Interviewer: What is the target, and where does the binder sit?

Designer: It is the serine/threonine-protein kinase BtrW from Planctomycetota, possibly just one domain. The site combines a hydrophobic patch of helix and strands with nearby loops and the C-terminal tail. All structures and changes in binding here are computed, not measured.

Interviewer: The target sequence is MMWSEQAPISLRIFSLPAQLPVVRAAVEKTCELLGFDDQTTGQVVLSVDEALTNIIKHAYKSACDRPIEIELSVLETEALPALRISLRDYGCWVDPSLIRSRDLHDIRPGGLGVHIMKNCMDSVDYRQADGGGTLLTMTKNLPVQAREA

The starting nanobody, numbered sequentially rather than by an antibody scheme, is QVQLVESGGGLVQAGDSLTLSCAASGRTSSVHIMGWFRQHPGKEREFVASIMKFFGVTYYADSVKGRFTISRDDVKNMVYLQMNSLKPEDTAVYYCAASLNPRLSSGPDAYDYWGQGTQVTVSS

This is the structural model for those sequences.
Amino acid sequence: MMWSEQAPISLRIFSLPAQLPVVRAAVEKTCELLGFDDQTTGQVVLSVDEALTNIIKHAYKSACDRPIEIELSVLETEALPALRISLRDYGCWVDPSLIRSRDLHDIRPGGLGVHIMKNCMDSVDYRQADGGGTLLTMTKNLPVQAREA
Amino acid sequence: QVQLVESGGGLVQAGDSLTLSCAASGRTSSVHIMGWFRQHPGKEREFVASIMKFFGVTYYADSVKGRFTISRDDVKNMVYLQMNSLKPEDTAVYYCAASLNPRLSSGPDAYDYWGQGTQVTVSS
Repeated sequence: MMWSEQAPISLRIFSLPAQLPVVRAAVEKTCELLGFDDQTTGQVVLSVDEALTNIIKHAYKSACDRPIEIELSVLETEALPALRISLRDYGCWVDPSLIRSRDLHDIRPGGLGVHIMKNCMDSVDYRQADGGGTLLTMTKNLPVQAREA
Repeated sequence: QVQLVESGGGLVQAGDSLTLSCAASGRTSSVHIMGWFRQHPGKEREFVASIMKFFGVTYYADSVKGRFTISRDDVKNMVYLQMNSLKPEDTAVYYCAASLNPRLSSGPDAYDYWGQGTQVTVSS
């Protein structure tokens, strides 16, 4: 049979802020190679920055020696293919019903960052990861230019 | 700078399968998307399928979804179109096309290089 499956790109970093620009560059280049325009690329990068900041500040309480695992892949569906970005931390999972924010207890500390991600991405999903920690999965539909009618 | 040569066309019966091949040569490292178009007699070229180099993302016209599969072999610089459950309306000249832009498109104007085409005829 012919070639049919894409290999994901995986990055493992520490929760060291000096390493975040490398993740940003990888995401930005990935968006470029998938045909996203500059505005959409900016939205995706902003969402990843917010997610990484949330992990460092809140899941790891600014510790700089904890692992963060990032996966970039494409989800192929019947509608449109989508860039899928997952971020895994190994912090303590907290039941979302027990989380508070400045205005109101919400699912995650730093609720403004989650709002930004949900405005920029097509989907944002948090879940408790097997083996501890949190798995964040975000998607953004790839651009497809249709022929004019 | 990029040359595309199609092969594998022919005469088949409705319900049959056929595999088209496209050999790419020249500056193939600059190519981001390969695709197949087809042209029915007296009509404009219409999009069939495309495949992106990065992640191997595929995109199909609604009329061929589930029946046709596009694939590529980067080592051999080949792109294939597996056509299953062929219908008489699939009768056309099939063209291989290449784009230097990474954005998926169903429009022929988005493609920079074209092959000469291969005839596929499906009799009822």

The first step pairs F55L with L104V. The binder's Phe55, in CDR2, packs against the target's Gln6, Pro8, Ile9 and Leu72 through Val74. Its Leu104, in CDR3, touches Val144 and shares a backbone hydrogen bond with Gln145. Is this a worse binder?

Designer: Yes, it is predicted to bind far worse, with no reliable pose. Both side chains shrink and may leave gaps, but neither can be blamed alone.

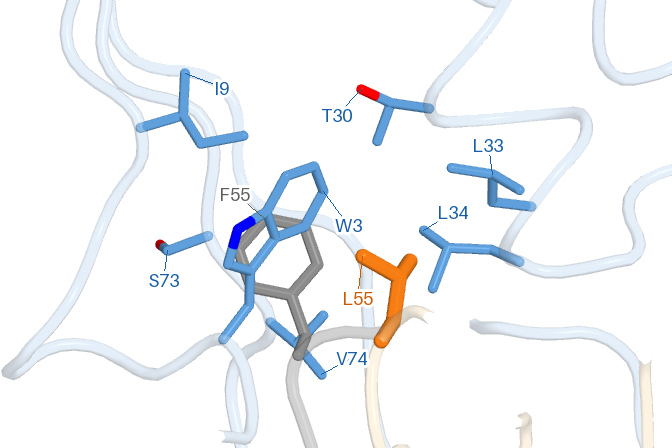
F55L near Ile9, Leu34 and Val74, with the old side chain gray, the new one orange and target residues blue. These views use one predicted model apiece and draw its polar contacts as dashes; only those that persist from model to model count as bonds in the text.

Interviewer: The starting design remains the current lead. Its Val57, in CDR2, rests against the target's Val74, Pro81 and Leu142. Does binding rise after V57R?

Designer: No, predicted binding falls sharply, and the placement becomes uncertain. A long, charged arginine probably suits those nonpolar neighbors poorly.

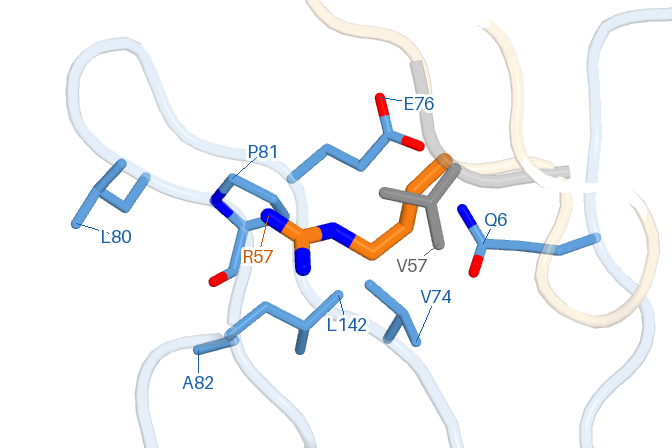
V57R laid onto the earlier pose, near Val74, Pro81 and Leu142.

Interviewer: Next door, the binder's Gly56 only grazes the target's Glu76. Does G56R help or hurt?

Designer: Neither, by prediction, so the current lead stands. Arginine also just brushes Glu76, forming no salt bridge. The binder's His32 gains a hydrogen bond to the target's Leu33 backbone, while Phe55 loses Leu72.

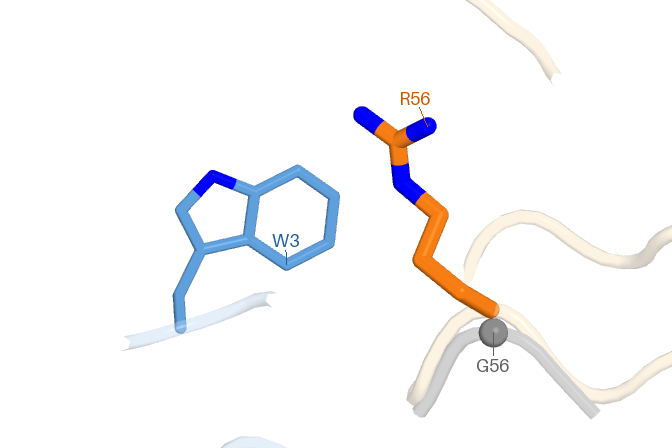
G56R with the target's Trp3.

Interviewer: Can you tell me whether V57K, at the valine touching Val74, Pro81 and Leu142, damages the interface?

Designer: Yes, predicted binding suffers badly, with no convincing complex. Lysine is slimmer than arginine, but presumably still too long and polar here.

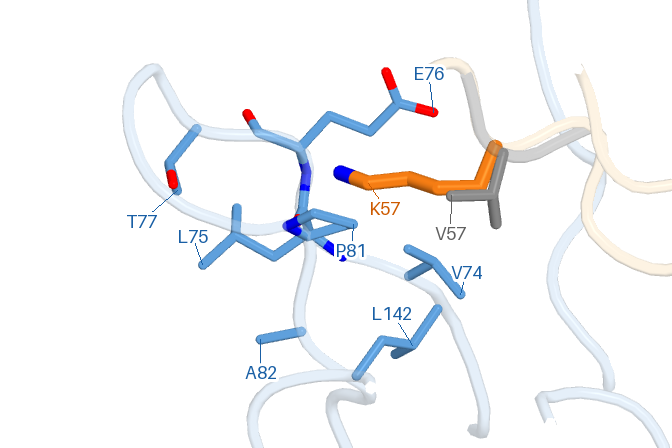
V57K laid onto the earlier pose, near Val74, Pro81 and Leu142.

Interviewer: The binder's Phe54, in CDR2, packs against the target's Ile9, Thr30, Leu33 and Leu34. Is binding worse after F54I?

Designer: Yes, it is predicted to be worse. Isoleucine keeps only the leucines. Phe55 picks up Thr30 and Leu34, and the binder's Thr58 loses its hydrogen bond to Glu76. The ring's reach seems to matter beyond simple hydrophobicity.

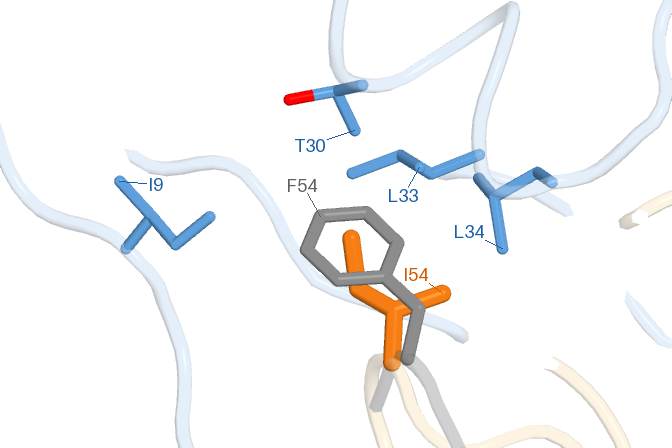
F54I among Ile9, Thr30, Leu33 and Leu34.

Interviewer: Now F55L comes with P108R. Phe55 covers the patch around Ile9 and Val74, and Pro108, in CDR3, leans on the target's Arg147. Does binding rise?

Designer: No, it is expected to fall steeply, and no pose is dependable. Losing the ring could be responsible, as could putting a positive charge beside Arg147.

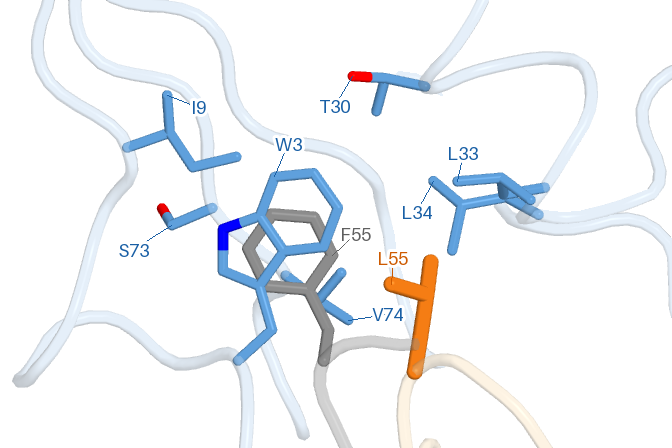
F55L near Ile9, Leu34 and Val74.

Interviewer: V57N changes the valine against Val74, Pro81 and Leu142. S106Y changes a CDR3 serine whose backbone bonds with that of the target's Gln145. Does the pair help or hurt?

Designer: It hurts greatly in the prediction, leaving the pose unresolved. A polar amide among nonpolar residues is a plausible cause, though tyrosine's bulk may contribute.

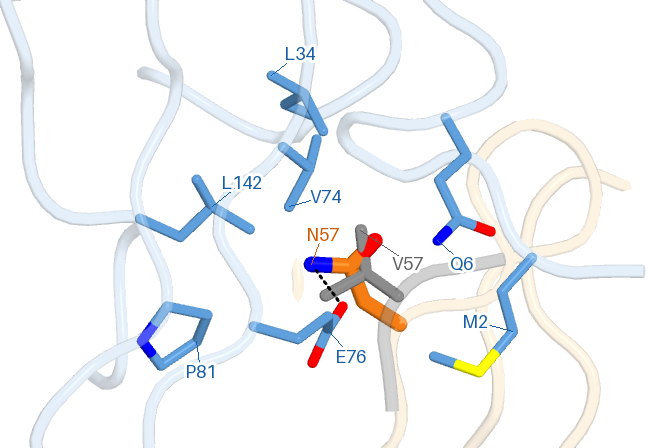
V57N near Val74, Pro81 and Leu142.

Interviewer: The binder's His32, in CDR1, lightly touches the target's Leu33, and its Thr58, in CDR2, hydrogen-bonds to Glu76. Do H32S and T58N damage the interface?

Designer: Yes, modelled binding suffers heavily, without a trustworthy pose. Those modest contacts don't readily explain so large a loss.

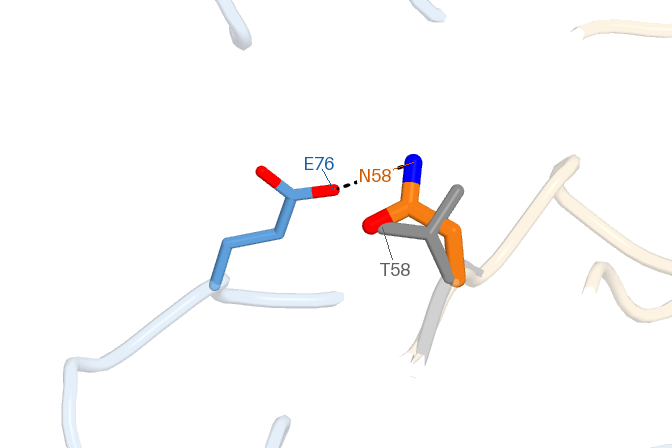
T58N beside the target's Glu76.

Interviewer: V57Y puts a ring where valine meets Val74, Pro81 and Leu142. Is that worse than the current lead?

Designer: Yes, far worse by prediction, with no settled placement. Tyrosine is uncharged, so crowding seems the likelier problem.

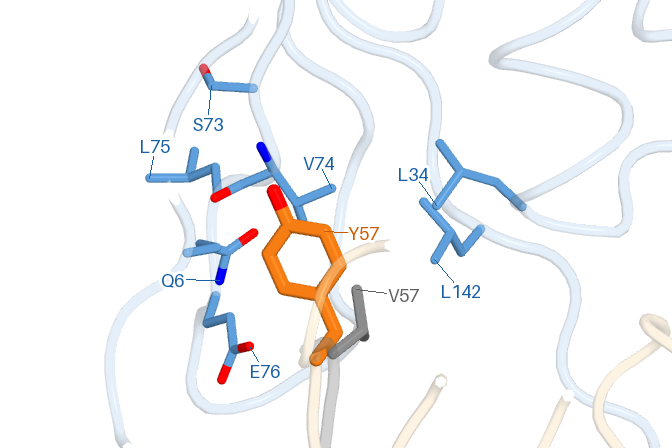
V57Y laid onto the earlier pose, near Leu34, Val74 and Leu142.

Interviewer: Take F54Y with V57P. Phe54 contacts Ile9, Thr30, Leu33 and Leu34, and Val57 fills its usual niche by Val74. Does binding rise?

Designer: No, computed binding drops sharply, and the complex is uncertain. The hydroxyl might be buried without a partner, or proline might distort CDR2.

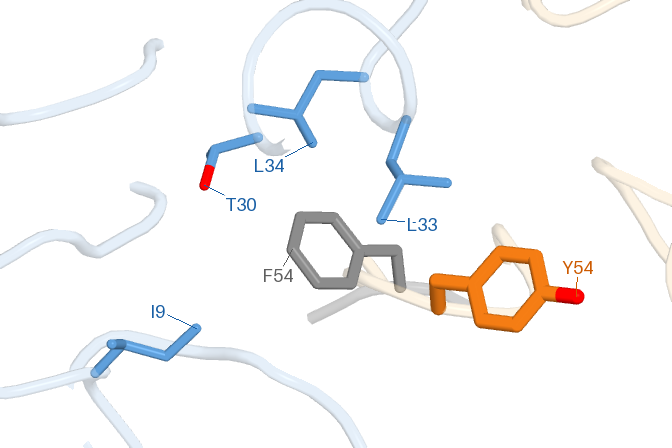
F54Y among Ile9, Thr30, Leu33 and Leu34.

Interviewer: V57I adds just one methylene to the side chain facing Val74, Pro81 and Leu142. Does it help or hurt?

Designer: It is predicted to hurt severely, again without a credible pose. Isoleucine shares valine's branching and hydrophobicity, which suggests a very tight limit on size and shape.

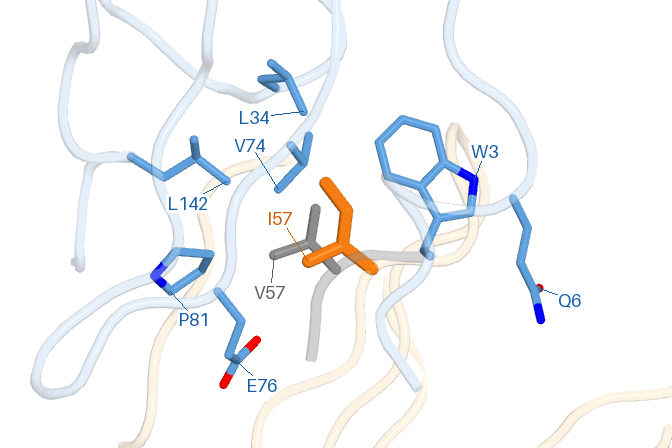
V57I near Val74, Pro81 and Leu142.

Interviewer: The binder's Pro102, in CDR3, packs against the target's Leu33 and Gly35. Does P102H damage the interface?

Designer: No, predicted binding benefits, and this becomes the current lead. Histidine keeps Leu33 but loses Gly35, so the contacts don't account for the gain. Removing proline may let the loop settle more comfortably.

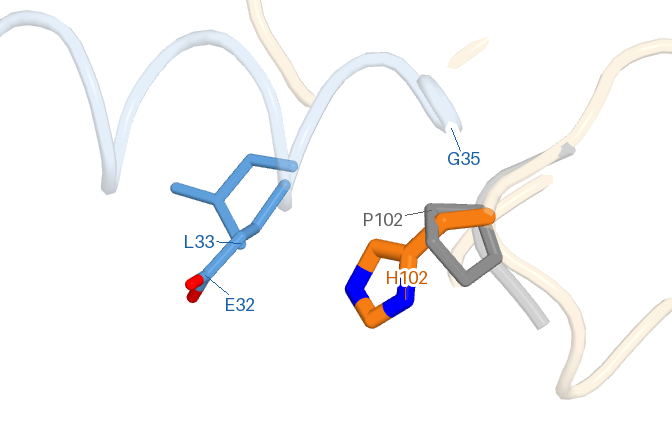
P102H beside Glu32, Leu33 and Gly35.

Interviewer: On that lead, F55L is paired with S105P. Phe55 now touches Ala7 through Ile9 and Leu72 through Val74. Ser105, in CDR3, packs against the target's Gln145 and hydrogen-bonds to its backbone. Is this a worse binder?

Designer: Yes, it is expected to bind far worse, with no firm pose. Proline removes serine's hydroxyl and restricts the backbone. F55L is also common to three failed pairs, which casts suspicion on it without isolating it.

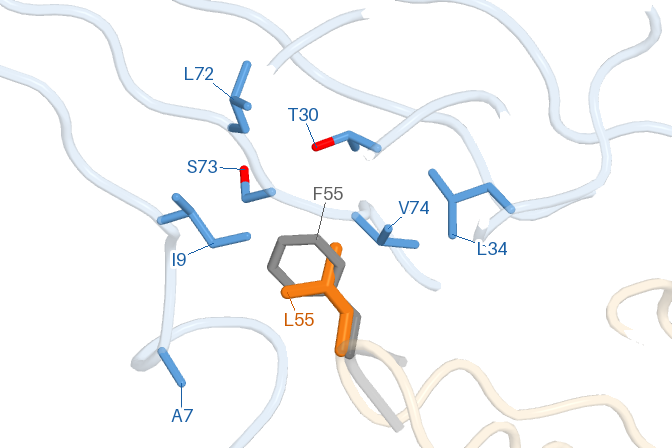
F55L near Ala7, Ile9, Leu72 and Val74.

Interviewer: Consider G56D with V57A. Gly56 skims the target's Gln6 and Glu76, while Val57 contacts Val74, Pro81 and Leu142. Does binding rise?

Designer: No, it falls a long way in the prediction, and the placement is unreliable. Alanine may underfill valine's niche, and aspartate may repel Glu76.

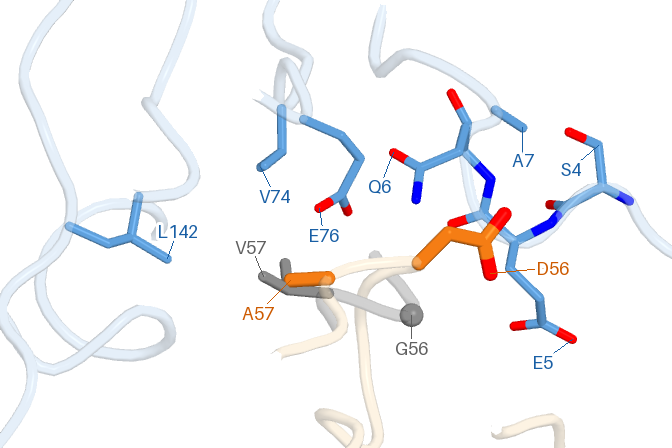
G56D and V57A laid onto the earlier pose, near Gln6, Val74, Glu76 and Leu142.

Interviewer: In CDR3, Ser106 pairs its backbone with the target's Gln145, and Asp109 has no steady contact. Do S106T and D109E help or hurt?

Designer: Together they help predicted binding, and both join the current lead. Thr106 keeps the pairing and adds a hydrogen bond to Arg147's backbone. Glu109 reaches the backbone of the target's Glu148, despite their like charges, and the binder's Tyr59 gains Pro81. A better grip on the tail may explain it, though the credit can't be divided.

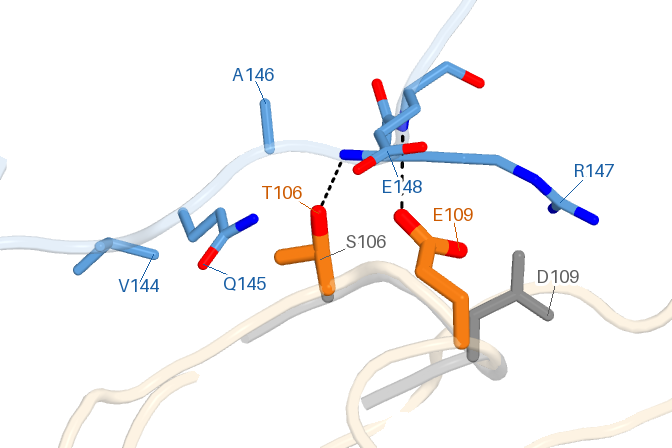
S106T and D109E along the target's Val144 through Glu148.

Interviewer: Thr58 hydrogen-bonds to the target's Glu76, and Gly107, in CDR3, hardly reaches Gln145 and Arg147. Do T58R and G107L damage the interface?

Designer: No, binding is predicted to benefit, and both are kept. Arg58 packs against Glu76, forms a salt bridge with it and bonds to it through its own backbone. Leu107 lies along Gln145, Ala146 and Arg147. Thr106 gains another hydrogen bond to Gln145's backbone, and Arg147 salt-bridges to Glu109, giving up the binder's Glu44, Arg45 and Pro108. Charge pairing and added packing could both contribute.

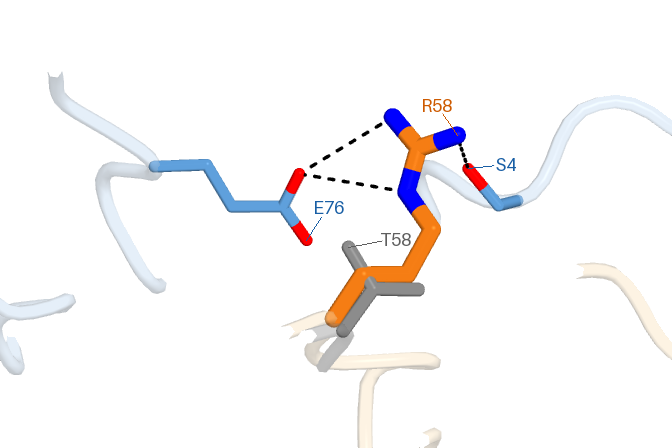
T58R near the target's Ser4 and Glu76.

Interviewer: Which design is best overall?

Designer: This last one, carrying T58R, P102H, S106T, G107L and D109E. It is predicted to bind far better than the start, with a confident interface.

Its sequence is QVQLVESGGGLVQAGDSLTLSCAASGRTSSVHIMGWFRQHPGKEREFVASIMKFFGVRYYADSVKGRFTISRDDVKNMVYLQMNSLKPEDTAVYYCAASLNHRLSTLPEAYDYWGQGTQVTVSS

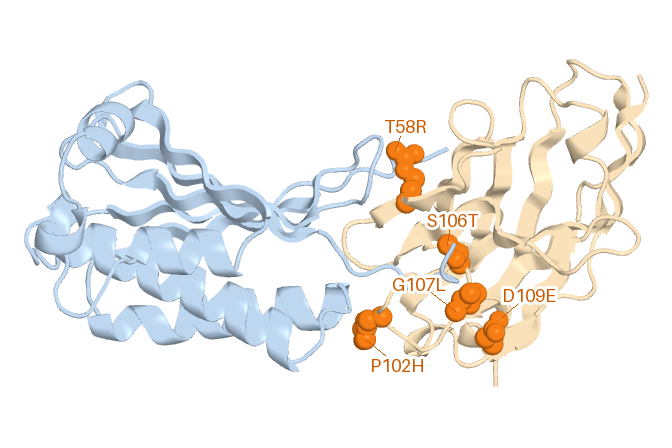
The final complex, with the target pale blue, the binder pale orange and side chains that differ from the start as orange spheres.

Interviewer: What does this target want from a binder?

Designer: The predictions favor a closely fitted hydrophobic CDR2: phenylalanines at 54 and 55 over the target's Ile9, Leu33, Leu34 and Val74, and valine at 57 against Val74, Pro81 and Leu142. They disfavor trimming those rings, though the evidence at 55 comes only from pairs. Every replacement tried at 57 fares badly, even isoleucine.

Around that core, they favor histidine at 102 and a CDR3 that follows the target's tail, with Leu104, Ser105 and Thr106 hydrogen-bonding to Gln145's backbone. They also favor arginine at 58 facing Glu76, with leucine at 107 and glutamate at 109 engaging Arg147, although these and Thr106 are supported only in pairs. Charge appears useful where it meets an opposite partner, and best kept out of the hydrophobic core.